Designing a minibinder against a Bacteroidota CBM20 domain-containing protein

The target is a CBM20 domain-containing protein from Bacteroidota, and the sequence here may be just one domain of it. The site spans several strands and their neighbouring loops, with a mix of aromatic, polar and charged side chains.

Target sequence: MKKVKFYFKLTSKGSLNNVFFYPEKEDTKIRLKVDSEGKKWESTEFELLVEDPFDYSLTVFGVSGTKWEAELKLVNKEGRHSFIKWEGVTGDTRRNISKRTKPVKNIPKDLTS

The starting design, an 85-residue minibinder: QEFDFDDEEGIAVVLEDETKDGNTVVVILVKSGTSDRYPAYALVYDKKGNFLSAEELVRFRESEIPSVVKNVRDLLKEHGYELKN

Structure prediction before any mutation:
């Protein structure tokens, strides 16, 4: 296990009601700041203890048919680097919900210092 | 009461009911990946079926599912929802 710094951002084509991101290993909801339109949801930089595979839960709520995309970036001394990208549409899981939970294998060792 | 999570989606509806002001509230449990912690959400719809809001009610362990299901109406009341009964 290794402490790694991250940054999360989600954007959407329409207003979303809520976005929840949990790194499952830490069992801690990551706090997100939302813009005035409900279209940009963004964390501060935060640290997690990381295992391979990386486990998480992302749940997005909004009026059905709202397109969204999200990214979790790894943060090191050289900057922010793409790690996981998601996209979806509210309702693609079930009424007003878009959910993503697939673990990610092969965490880039050169980015985690 | 037995609850069926959709295997690939991990979502179970535990209550659908009407509020005193005529909205519909739906309580769902959402299974997280490999975590043993489950959030419960309240989804609210107006009389025309338009989605109004989603609120997290609680996170709980899998062993607590029967208790959460049994007490779901009280949980809603604690969060300010008034059911028509």
């Amino acid at each position: 296990m290794k402490k790694v710094k991250f940054y999360f951002k989600l954007t959407s084509k329409g207003s979303l009601n809520n976005v929840f991101f949990y790194p499952e290993k830490e069992d801690t909801k990551i706090r997100l700041k939302v813009d005035s339109e409900g279209k940009k949801w963004e964390s501060t930089e935060f640290e997690l203890l990381v295992e391979d595979p990386f486990d998480y839960s992302l749940t997005v709520f909004g009026v059905s048919g709202t397109k969204w995309e999200a990214e979790l970036k790894l943060v090191n001394k050289e900057g922010r680097h793409s790690f996981i990208k998601w996209e979806g549409v509210t309702g693609d899981t079930r009424r007003n919900i878009s959910k993503r939970t697939k673990p990610v294998k092969n965490i880039p060792k050169d980015l985690t210092s | 009461q037995e609850f069926d999570f959709d295997d690939e989606e991990g979502i179970a509806v535990v209550l659908e009911d009407e509020t005193k002001d005529g909205n519909t509230v739906v309580v769902i449990l959402v299974k997280s990946g490999t975590s043993d912690r489950y959030p419960a959400y309240a989804l609210v719809y107006d009389k025309k079926g338009n989605f109004l809001s989603a609120e997290e009610l609680v996170r709980f362990r899998e062993s607590e599912i029967p208790s959460v299901v049994k007490n779901v109406r009280d949980l809603l009341k604690e969060h300010g929802y008034e059911l028509k009964n």

All structures and outcomes here are computed predictions of the interface, and none has been checked by experiment. Each candidate is made from the best design so far and ranked against it, and its mutations carry forward only if it scores higher. Mutations are always in the binder, and target residues are labelled as such.

The first candidate is S32R, at a loop serine that hydrogen bonds to target E24. Predicted binding is essentially unchanged. The arginine forms a salt bridge with target E24 and lies against target Y22 and S57. The cost of ordering a long, flexible side chain may offset these contacts, and the serine stays.

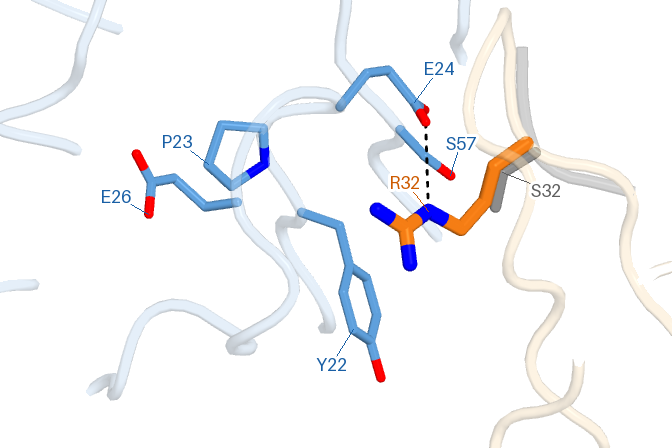
S32R with the old side chain in gray, the new one in orange, and target residues including Y22, E24 and S57 in blue. These views use one predicted model apiece and draw its polar contacts as dashes; the text follows the consensus of the predictions, so the two can differ.

In the same loop, T34H replaces a threonine that touches and hydrogen bonds to target D55. It scores level with the start. Histidine still touches target D55 and reaches target P103, but the hydrogen bond goes, as does the salt bridge from binder R59 to target D27. This looks like an even trade.

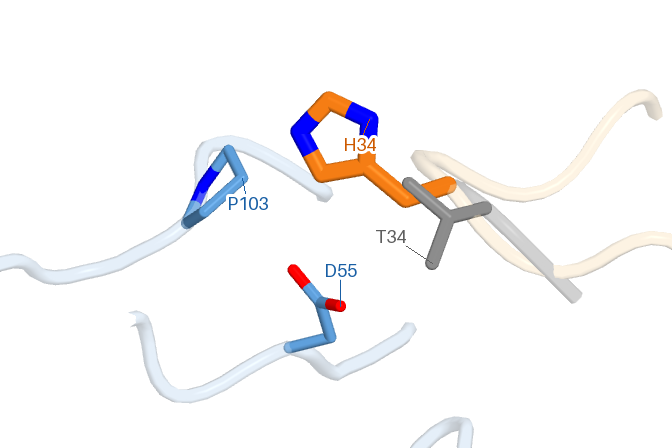
T34H beside target D55 and P103.

L43F changes a strand 3 leucine that rests against target F61. Predicted binding is sharply reduced, and the binder can no longer be placed on the target with confidence. That leaves no contacts to interpret, but a rigid ring may be too bulky for the space the leucine fills.

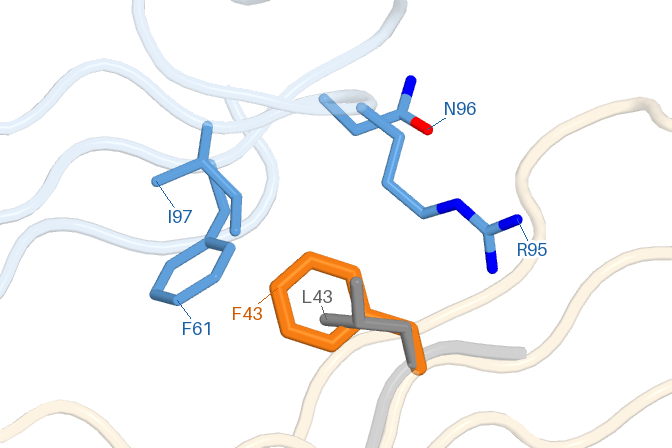
L43F laid onto the earlier design's pose, with target F61, R95, N96 and I97.

Y41F removes the hydroxyl from a strand 3 tyrosine that lies against target F20 and F61. The mutation is predicted to be harmless, with no real gain. Phenylalanine keeps both contacts, and binder L43 now also meets target I97. The ring, more than the hydroxyl, appears to do the work here.

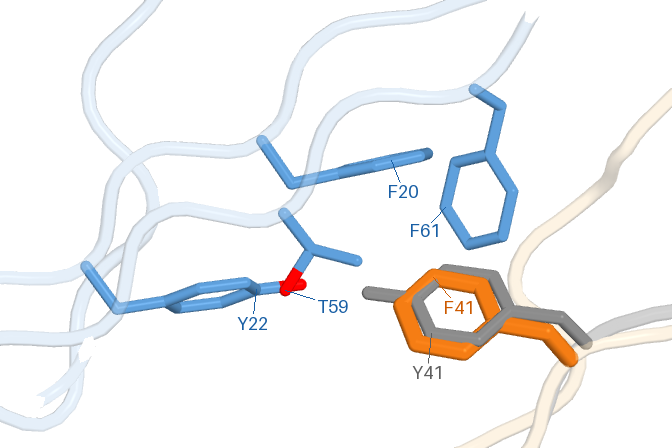
Y41F among target F20, Y22, T59 and F61.

L43D puts an aspartate in place of the leucine next to target F61. This candidate scores far below the start and has no reliable bound arrangement. Burying a charge against an aromatic surface is probably costly. Taken with L43F, this suggests that the position needs both hydrophobic character and a suitable shape.

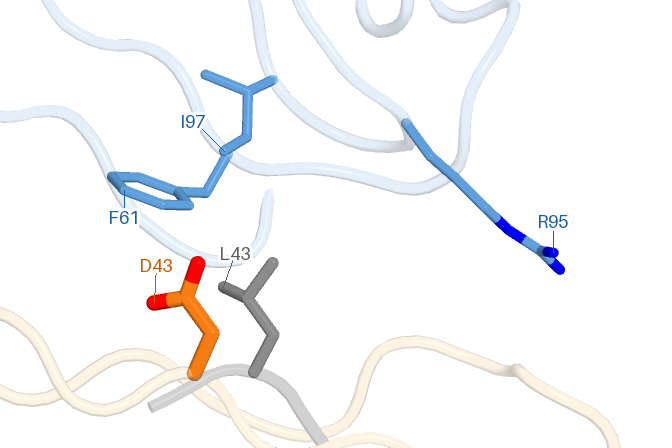
L43D with target F61, R95 and I97.

E9N alters a loop glutamate that touches target T93 and hydrogen bonds through its backbone to target K99. Predicted binding is improved, making this the best design so far. Asparagine keeps those contacts and adds a hydrogen bond to the backbone of target T93, so a short neutral amide seems to suit the spot. Other shifts may contribute: binder L43 meets target I97, and binder G49 gains a backbone hydrogen bond to target R95, while binder I11 loses its own to target R94.

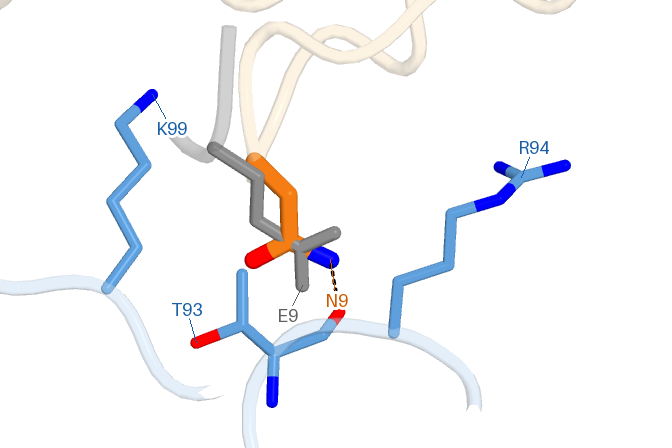
E9N near target T93, R94 and K99.

N9M/I28T replaces that asparagine along with a strand 2 isoleucine that only grazes target I97. The pair is far inferior by the score. Methionine keeps the packing against target T93 and the backbone link to target K99, but lacks the asparagine's added hydrogen bond, and T28 makes no lasting target contact. Either that lost bond or poorer packing around binder position 28 could be responsible, and this candidate cannot separate them.

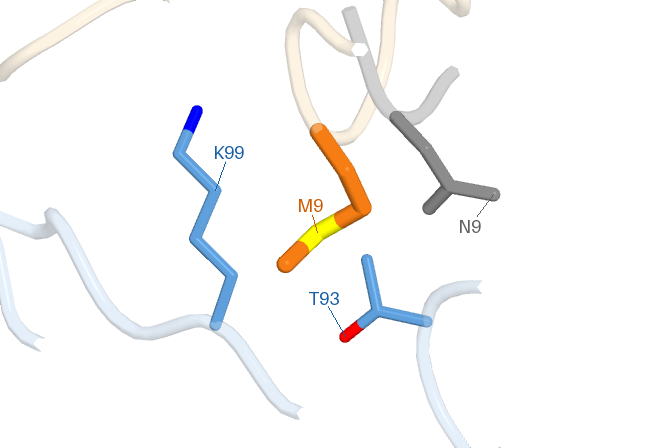
N9M with target T93 and K99.

D7P changes a loop aspartate that has no consistent contact with the target. It scores above the best design so far and is carried forward with E9N. Proline makes no lasting contact either, so the interface does not explain the gain. One possibility is that its restricted backbone steadies the loop leading to binder N9.

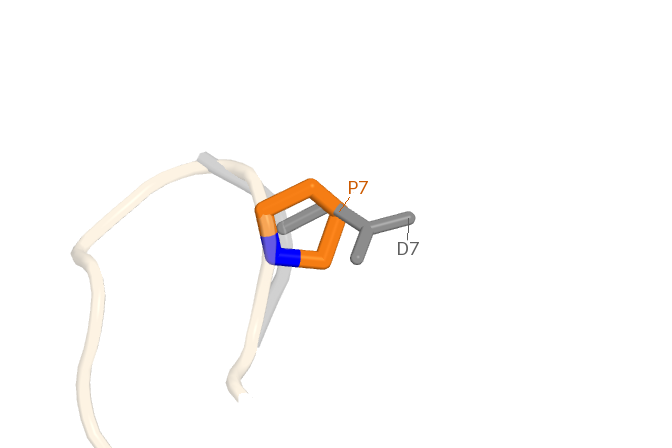
D7P, with no target residue close enough to be drawn.

G10E/S32K changes a strand 1 glycine that skims target K99, and the loop serine, which in this design only brushes target E24. Predicted binding is greatly reduced. Yet E10 forms a salt bridge with target K99, and K32 lies against target Y22, E24 and S57, so added contacts need not mean a better design. Since arginine is tolerated at binder position 32, suspicion falls on losing the glycine, which may allow a close approach or an unusual backbone shape. Neither mutation is tested alone, however.

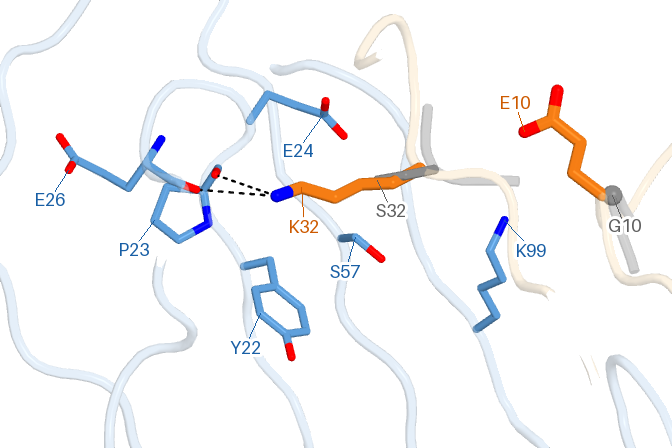
G10E/S32K with target residues including Y22, E24, S57 and K99.

P39S replaces a strand 3 proline that makes no sustained target contact. It is predicted to be helpful and joins the retained mutations. The serine itself stays off the target, but binder S32 gains a hydrogen bond to target S57, and binder T34 gains a backbone hydrogen bond to target D55 and contact with target P103. Binder S35 loses its packing against target E24. Proline fits strands poorly, so removing it may let the sheet and nearby loop settle better.

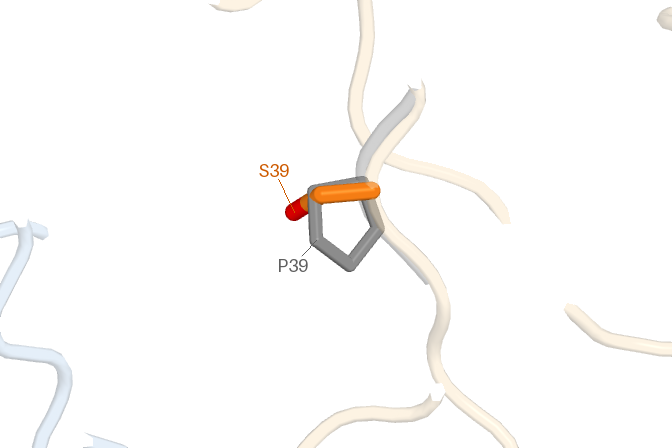
P39S, with no target residue within drawing distance.

On strand 4, A54Q enlarges an alanine that touches target F61 and hydrogen bonds through its backbone to target N18. It scores below the best design so far. Glutamine hydrogen bonds to target N18 and contacts target F20 and F61, but binder F51 loses its contact with target F61. The longer polar side chain probably crowds this aromatic patch.

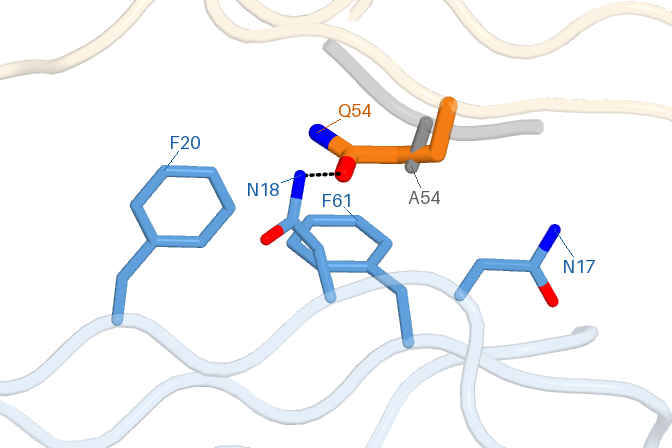
A54Q among target N17, N18, F20 and F61.

Next along the strand, E55H replaces a glutamate that scarcely reaches target N18. Predicted binding is about the same. Histidine makes equally slight contact, which suggests that this side chain has little part in the interface.

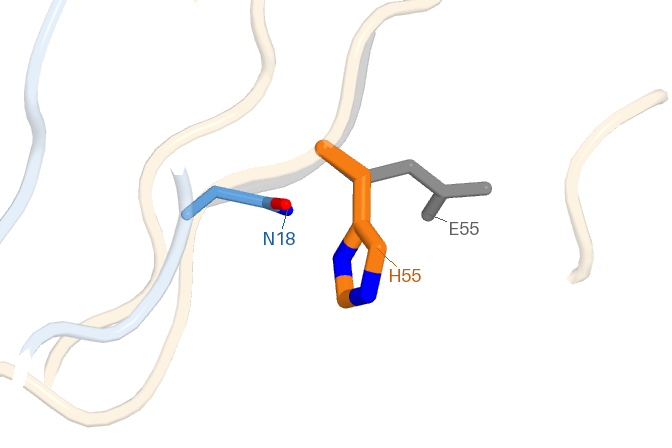
E55H beside target N18.

Y41R/E55S changes both the tyrosine resting on target F20 and F61 and the glutamate near target N18. The combination is predicted to be very harmful, and no dependable pose emerges. Putting a charge in place of the aromatic ring is the likelier cause, given that E55H makes little difference, though a contribution from the serine cannot be excluded.

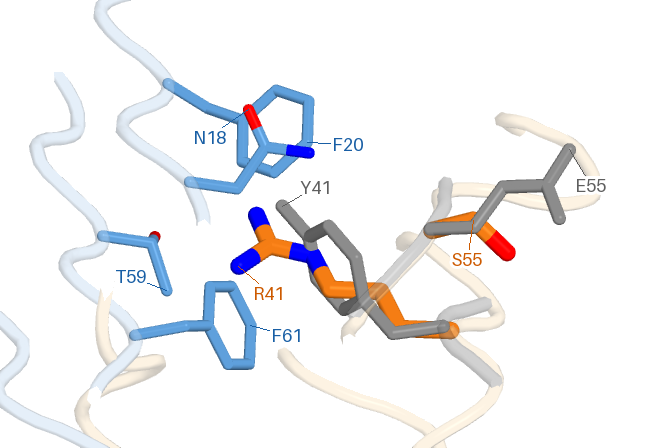
Y41R/E55S laid onto the earlier design's pose, with target N18, F20, T59 and F61.

T34Y returns to the loop threonine, which now touches target D55 and P103 and hydrogen bonds to that aspartate through both side chain and backbone. The candidate roughly ties with the best design so far. Tyrosine keeps the backbone bond and the contact with target P103 but gives up the others, while binder S35 gains a backbone hydrogen bond to target D55. As with histidine, the loop seems able to accommodate a ring without benefiting.

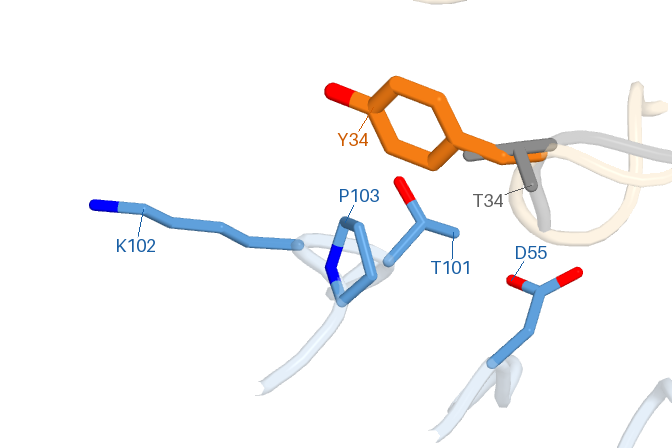
T34Y with target D55, T101, K102 and P103.

Y38V/L52S changes a strand 3 tyrosine with no persistent target contact and a strand 4 leucine whose backbone hydrogen bonds to target N17. The pair is superior by the score, and both are kept. V38 remains off the target, and S52 keeps the backbone bond. Elsewhere, binder E56 gains a salt bridge to target K29 and binder S35 again rests against target E24, while binder T34 and R37 give up some contacts. The benefit may come indirectly from how the sheet sits, and neither mutation can be credited alone.

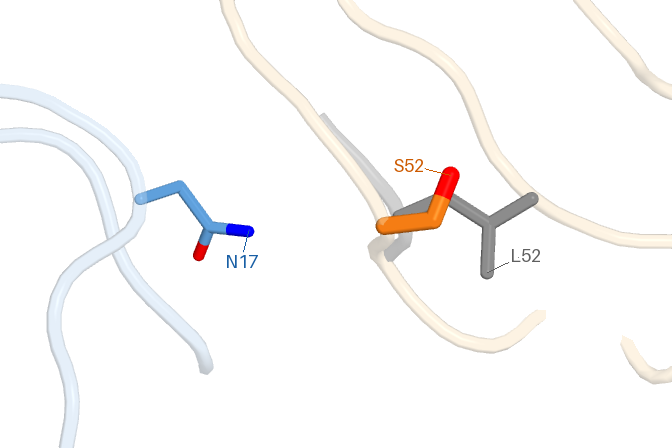
L52S beside target N17.

Y41N puts a small amide in place of the tyrosine covering target F20 and F61. Predicted binding is reduced. Asparagine still reaches target F61 but no longer target F20, and a new contact between binder I28 and target I97 does not make up the difference. Along with the phenylalanine and arginine variants, this points to a need for a broad aromatic face.

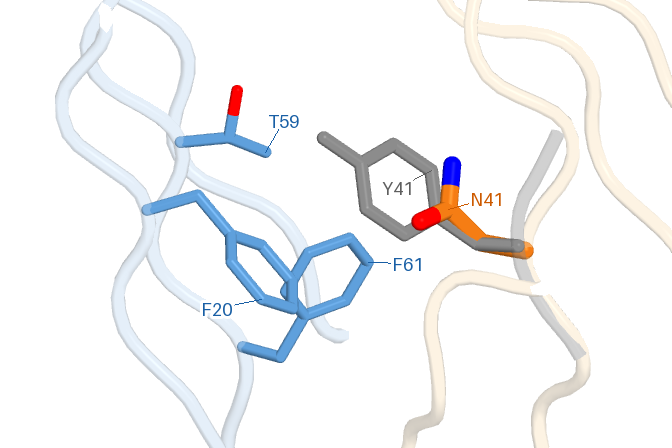
Y41N with target F20, T59 and F61.

I28Q changes the strand 2 isoleucine, now in glancing contact with target F61 and I97. It scores about level with the best design so far. Glutamine hydrogen bonds to target R94, and binder L43 picks up target I97, perhaps compensating for the lost hydrophobic side chain. A polar residue can therefore be tolerated here, though that does not settle what threonine does in N9M/I28T.

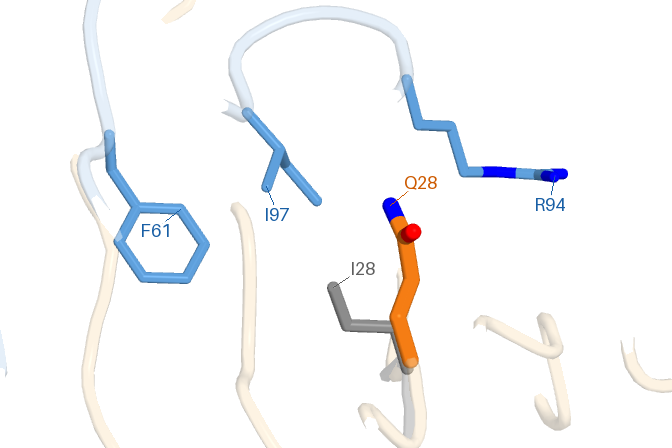
I28Q near target F61, R94 and I97.

E55Q removes the charge from the strand 4 glutamate that grazes target N18. The mutation is predicted to be neutral. Glutamine also just brushes that residue, consistent with the histidine result and with a position on the margin of the interface.

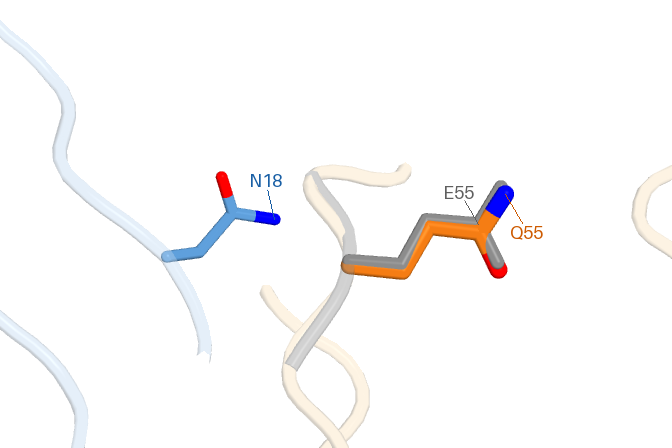
E55Q next to target N18.

G33D adds an acidic side chain at a loop glycine that lightly touches target S57 and T101. Predicted binding is effectively unchanged. The aspartate forms a salt bridge with target K99 and both touches and hydrogen bonds to target T101. However, binder T34 loses its hydrogen bond to target D55, and binder E56 and R59 lose their salt bridges to target K29 and D27, respectively. The gains and losses plausibly cancel.

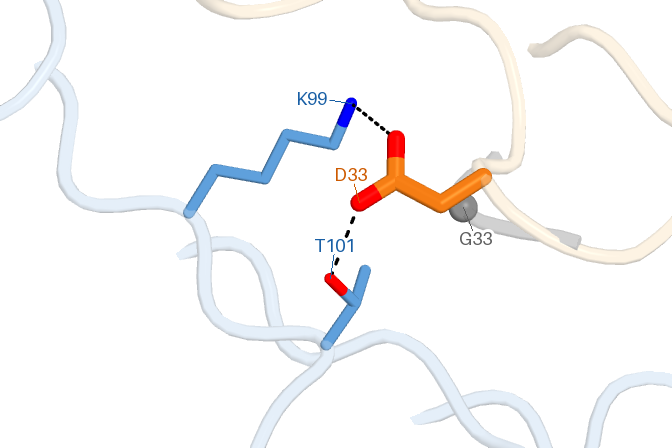
G33D with target K99 and T101.

The best design overall carries D7P/E9N/Y38V/P39S/L52S. It scores far above the start, and its interface is predicted with confidence.

Final sequence: QEFDFDPENGIAVVLEDETKDGNTVVVILVKSGTSDRVSAYALVYDKKGNFSSAEELVRFRESEIPSVVKNVRDLLKEHGYELKN

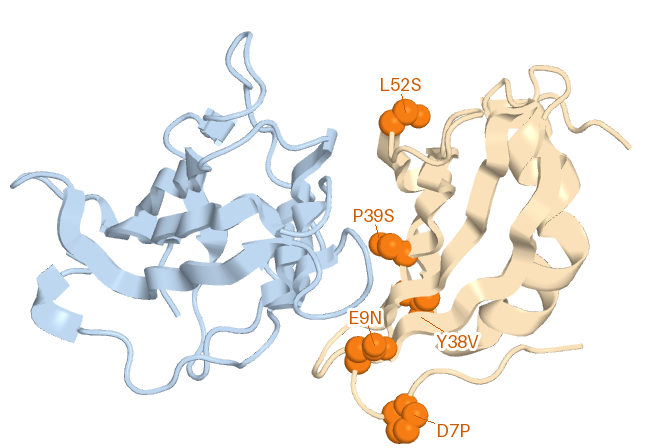
The whole final complex, with the target in pale blue, the binder in pale orange, and side chains that differ from the start as orange spheres.

The predictions favor a binder that covers target F20 and F61 with closely fitting hydrophobic side chains. That means tyrosine or phenylalanine at binder position 41, leucine at 43 and a small residue such as alanine at 54, with F51 alongside. At binder position 9 they favor asparagine, which can hydrogen bond to the backbone of target T93.

Around that centre, the modelled interface has binder I11 against target R94 and I97, binder V30 and K31 at target K99, and binder Y45 at target R95 and N96. Binder R37 and R59 pair with the acidic loop holding target E24 and D27, and binder E56 meets target Y22 and K29. None of these binder positions is varied, so their preferences remain open. The predictions also favor proline at binder position 7, serine at 39, and V38 together with S52, probably for their effects on the binder's own shape.

The changes to avoid, by these predictions, are a ring or an acid at binder position 43, loss of the ring at 41, a long polar side chain at 54, and the pairs N9M/I28T and G10E/S32K. Binder positions 32, 33, 34 and 55 tolerate the single mutations tried, but the new contacts in that loop bring no net gain in predicted binding.